Target, protein adenylyltransferase: MKFGIDDLKLKSIVDVIKKYSVEKAVIFGSRARGDYKKTSDIDIAIYSKELNDKELNLLTNELYELDIIYKIDLLEYYRLSKNSLKEKIELEGIRIV

Starting minibinder: NPWTEVESITVERIAKVVEMPLEEILKNGYKAVAYERNGRVVFIVRDADGRIKALARIERSKLPQ

Computed backbone of the complex, before any changes:
């Protein structure tokens, strides 16, 4: 079990992301730091300049269809406007794709 | 079957389904869209950075008027 996520559930997340053209994907936030609570969200940042809005929406929906009790908070790194959030992702991010 | 965009649905209808005030969507410039596949409809509201603000899924037969 990594990040407090069941290994099969984590594999499901990874497999969904791999269906899309991404440079990499990281878990960040409390689950990457190791200070998560039982109910913590799963914070994921993907790095992809190629995904259009439809592809991003379908990726997001596919992740939400997984049988995972935690909320998945998906961000696309290059779309972010806040430097502080980009820095947090770079500092904390642990690569899963 | 791939997901296809529901082009006829209004932002007002999406707001009702996701239980978000329409004014919040309009004021903040959120993007709202619906996709349909095999009798299921998914509703997604994102901000300008692409963050998910709301997501709802319903069966087409249960779509409110």

All structures and binding effects here were predicted by computation, not measured in a lab.

Relative to the starting baseline, R51F was predicted to bind worse. The binder's Arg51, in a loop, had rested against target Leu75, and the mutant could not be placed reliably on the target. Phenylalanine might seem a natural partner for leucine, but a rigid ring may not fit where a flexible, charged chain did.

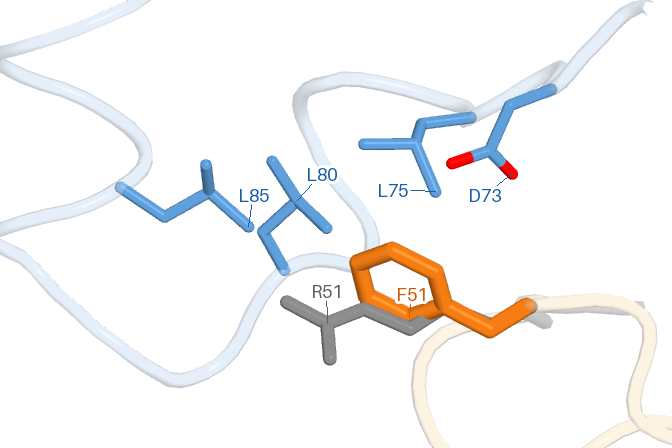
R51F, with the old side chain in gray, the new one in orange, and target Asp73, Leu75, Leu80 and Leu85 in blue. In every panel, a dashed line is a polar contact in that particular model; a bond that most other predictions lack is treated as absent in the text.

Given R46E, the model expected greatly diminished binding. Arg46, on the binder's second strand, had lain against target Leu56 and hydrogen-bonded to its backbone, as well as to target Asn57 and Thr60. Glutamate is shorter, oppositely charged and unable to donate hydrogen bonds, which may explain why no convincing complex emerged.

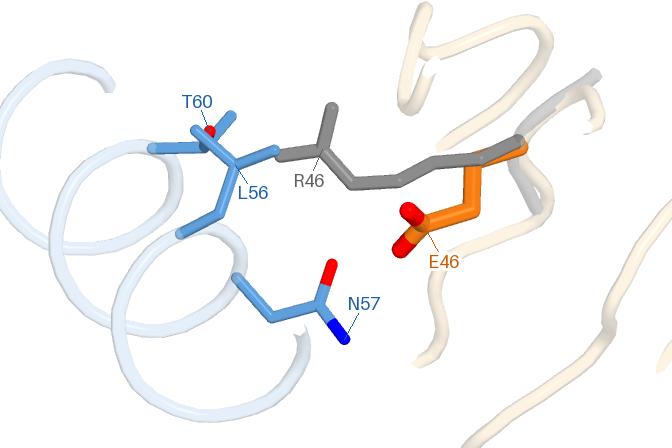
R46E laid onto the baseline pose, beside target Leu56, Asn57 and Thr60.

The model suggested that R46L left affinity far lower than before. Leucine could in principle have preserved the nonpolar contact with target Leu56, but its side chain offers none of arginine's hydrogen bonds. The binding mode became uncertain, suggesting that hydrophobic contact alone was not enough here.

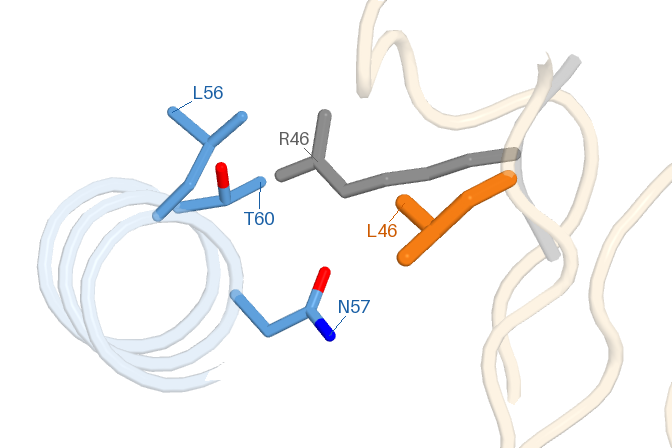
R46L superimposed on the baseline pose, with target Leu56, Asn57 and Thr60.

Compared with the baseline, R57V was expected to bind much worse. Arg57, on the binder's third strand, had only grazed target Asn61, Tyr64 and Glu65, yet the valine design had no dependable placement. Such light contacts did not explain the drop, although longer-range attraction to Glu65 may have been lost.

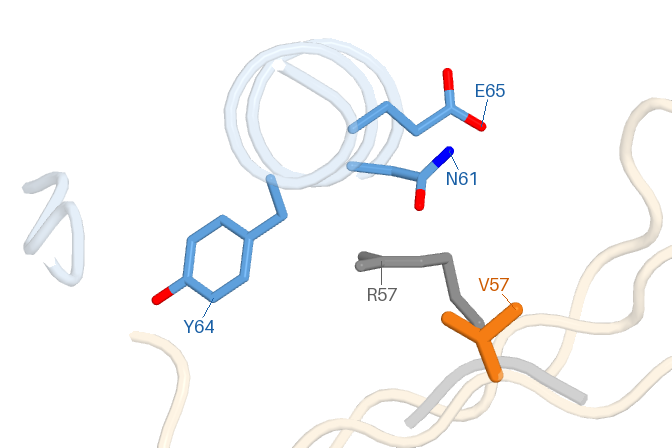
R57V laid onto the baseline pose, near target Asn61, Tyr64 and Glu65.

With W3R, binding was expected to be sharply reduced. The binder's loop residue Trp3 had leaned on target Leu58 and made a backbone hydrogen bond to target Lys54. Arginine replaced a broad aromatic surface with a positive charge near that lysine, and either change could have contributed to the uncertain docking.

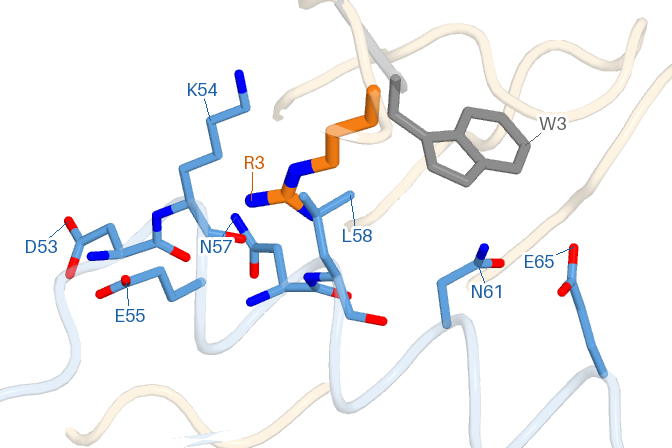
W3R overlaid on the baseline pose, with target residues including Lys54, Leu58 and Asn61.

The model indicated that W3I left affinity far below the baseline's, with no well-defined complex. Isoleucine kept the position hydrophobic and added no charge. Taken with the arginine result, this suggested that tryptophan's size or flat shape mattered against target Leu58.

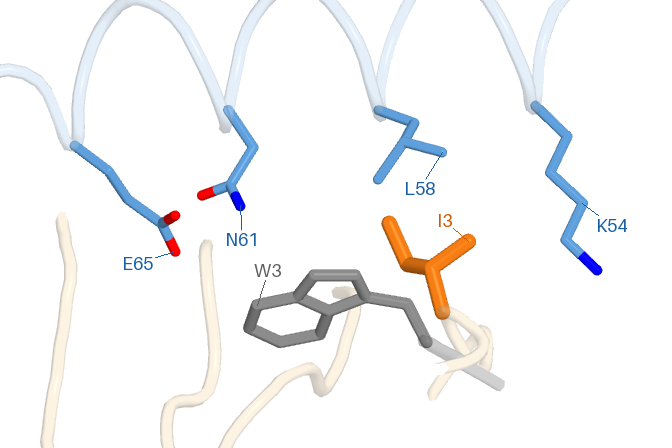
W3I beside target Lys54, Leu58, Asn61 and Glu65.

Against the baseline, R46K was predicted to bind worse, and its position on the target was unresolved. Lysine kept the positive charge, perhaps why it fared less badly than glutamate or leucine. Its single amino group, however, presumably could not bridge target Leu56, Asn57 and Thr60 as arginine's forked guanidinium group had.

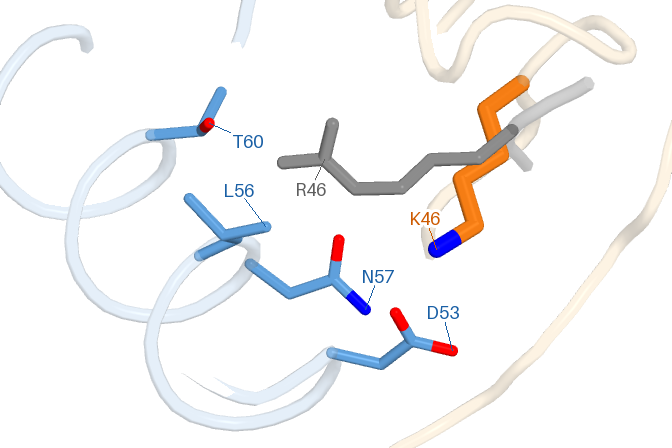
R46K with target Asp53, Leu56, Asn57 and Thr60.

Given R57T, the model expected much weaker binding and found no reliable arrangement. Threonine suits strands and resembles valine with a polar hydroxyl. Adding polarity to a short side chain apparently did not replace arginine's reach or charge near target Glu65.

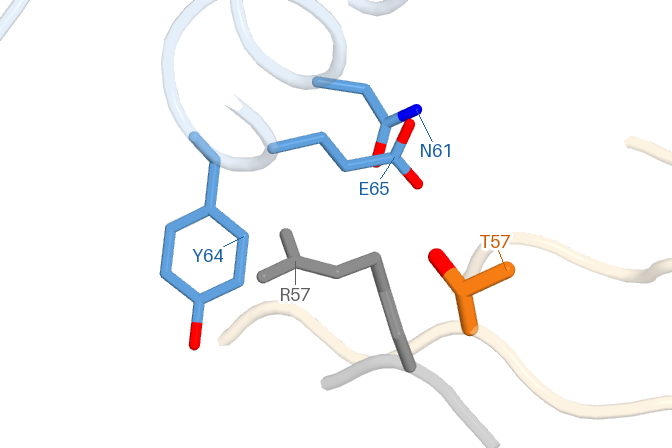
R57T near target Asn61, Tyr64 and Glu65.

The prediction for R46T put affinity far lower than before, again without a settled binding mode. Threonine can donate a hydrogen bond, but it was probably too short to reach the backbone of target Leu56 or to engage target Asn57 and Thr60 together.

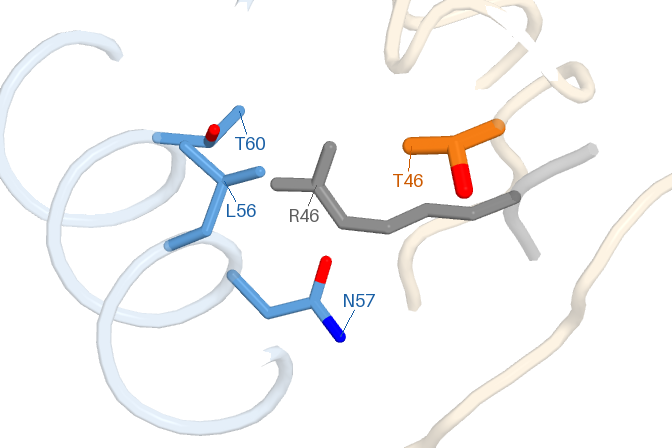
R46T alongside target Leu56, Asn57 and Thr60.

Relative to the baseline, V33I was predicted to bind less well. Val33, on the binder's first strand, had just brushed target Asn57, and adding one carbon left the complex uncertain. Crowding was possible, but the contacts gave no clear explanation.

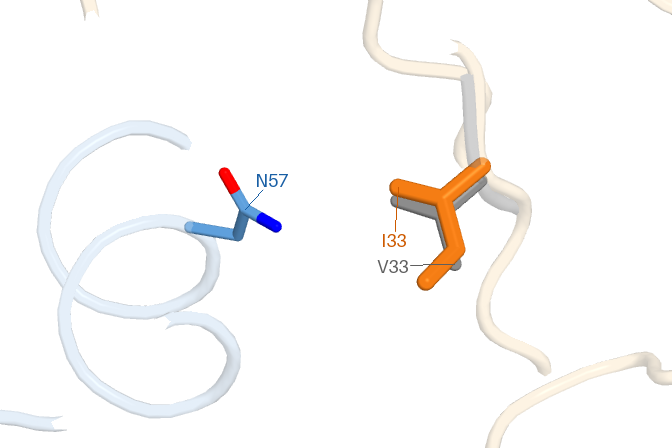
V33I next to target Asn57.

With R57F, the expected binding was greatly diminished, and no trustworthy docking emerged. Phenylalanine offered more bulk than valine or threonine, plus a ring that might have met target Tyr64. All three replacements removed a long, positively charged side chain, so that loss was a plausible common cause.

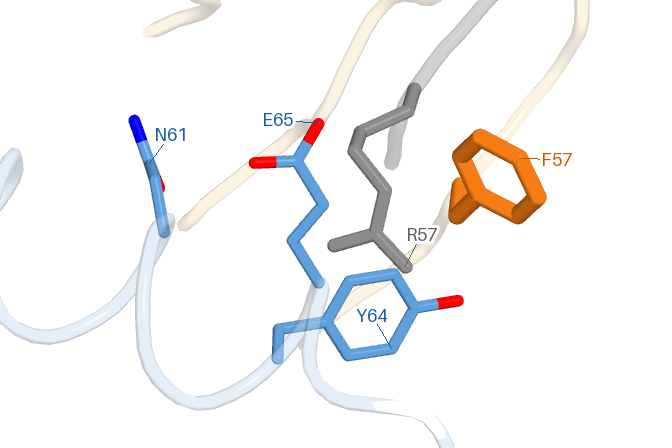
R57F with target Asn61, Tyr64 and Glu65.

The model suggested that V42R left affinity higher than before. Val42, on the binder's second strand, had sat against target Asn61. Arginine kept that contact and reached target Glu65, a helical turn further along, forming a salt bridge that likely drove the gain.

Elsewhere, binder Trp3, Tyr35 and Ile44 picked up packing with target Asn61, Leu58 and Thr60, respectively. Trp3 lost its backbone hydrogen bond to target Lys54, Tyr35 lost its packing there, and binder Ile52 eased away from target Thr60. The V42R design became the baseline.

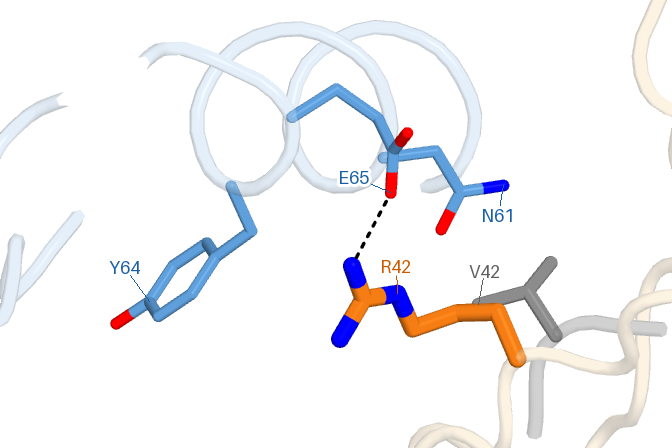
V42R beside target Asn61, Tyr64 and Glu65.

Compared with this new baseline, I52V was expected to bind far worse. The binder's loop residue Ile52 had only skimmed target Thr60 and Leu74, yet trimming one carbon left no credible bound arrangement. The contacts did not account for this, though isoleucine may have supported the loop's shape.

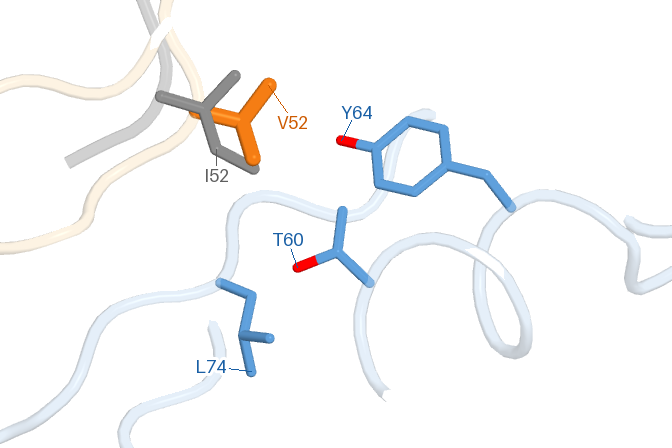
I52V near target Thr60, Tyr64 and Leu74.

Given K27E, the model expected essentially unaltered binding. This position lay on the binder's second helix, where neither lysine nor glutamate made consistent contact with the target, presumably why reversing the charge mattered so little. The mutation was not carried forward.

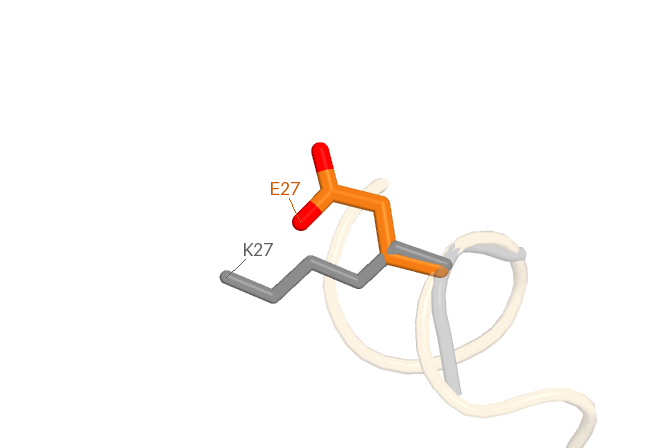
K27E, with no target residue close enough to draw.

The model indicated that L55F left affinity much lower than before. Leu55, on the binder's third strand, had nestled against target Tyr64. Two aromatic rings can pair well, but the mutant could not be positioned with confidence, possibly because phenylalanine was too large or rigid for the space.

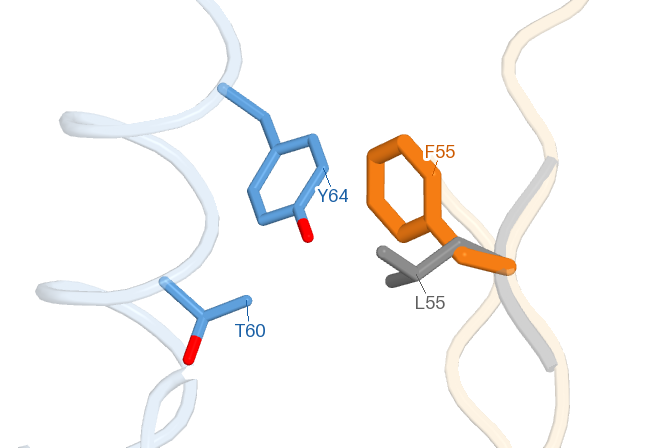
L55F laid onto the baseline pose, with target Thr60 and Tyr64.

Relative to the baseline, G50R was predicted to bind far better. Gly50, in a binder loop, had made only glancing contact with target Leu56 and Arg79. Arginine packed against both, formed salt bridges with target Asp53 and Glu76, and hydrogen-bonded to the backbone of target Leu51. These gains apparently outweighed the nearby like charge of Arg79.

The binder's Arg42 also added a hydrogen bond to the backbone of target Tyr64 and packing against target Glu65. G50R was kept.

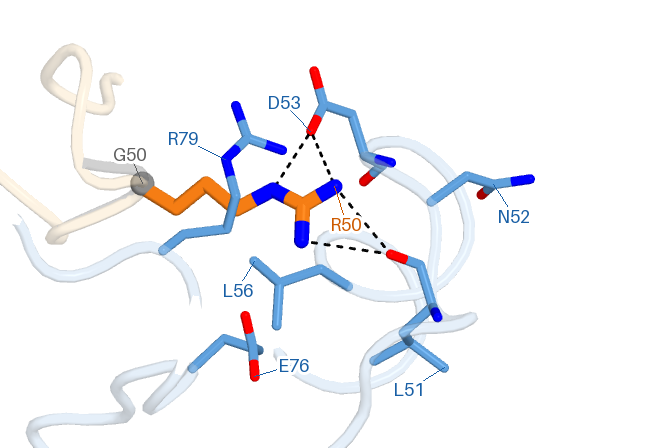
G50R among target Leu51, Asn52, Asp53, Leu56, Glu76 and Arg79.

The best design overall combined V42R and G50R, and was predicted to bind far better than the start, with a confidently modelled interface: NPWTEVESITVERIAKVVEMPLEEILKNGYKAVAYERNGRVRFIVRDADRRIKALARIERSKLPQ

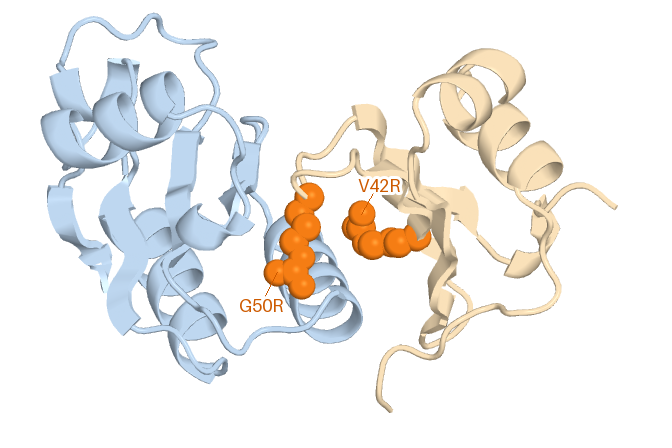
The final complex, with the target in pale blue, the binder in pale orange and the V42R and G50R side chains as orange spheres.

For this target, the predictions favored long, positive side chains that could both pack and make polar contacts. Binder Arg42 reached target Glu65, Arg50 bridged target Asp53 and Glu76, and Arg46 tied together target Leu56, Asn57 and Thr60, a role even lysine did not fill. Arginine was also preferred over the alternatives tried at binder positions 51 and 57, with Arg51 pairing with target Asp73 in the final model.

The favored nonpolar contacts were binder Trp3 against target Leu58 and binder Leu55 against target Tyr64. Binder Tyr35 and Ile44 surrounded target Asn57, while binder Lys31 and Arg40 formed salt bridges with target Asp53 and Glu65, respectively, though none of these four was varied.

The predictions argued against replacing the arginines at binder positions 46, 51 and 57, shrinking binder Trp3 or Ile52, or enlarging binder Val33 or Leu55. Light contact was no guarantee that a position was free to change: the modelled gains came where a small residue gave way to an arginine within reach of the target's acidic side chains.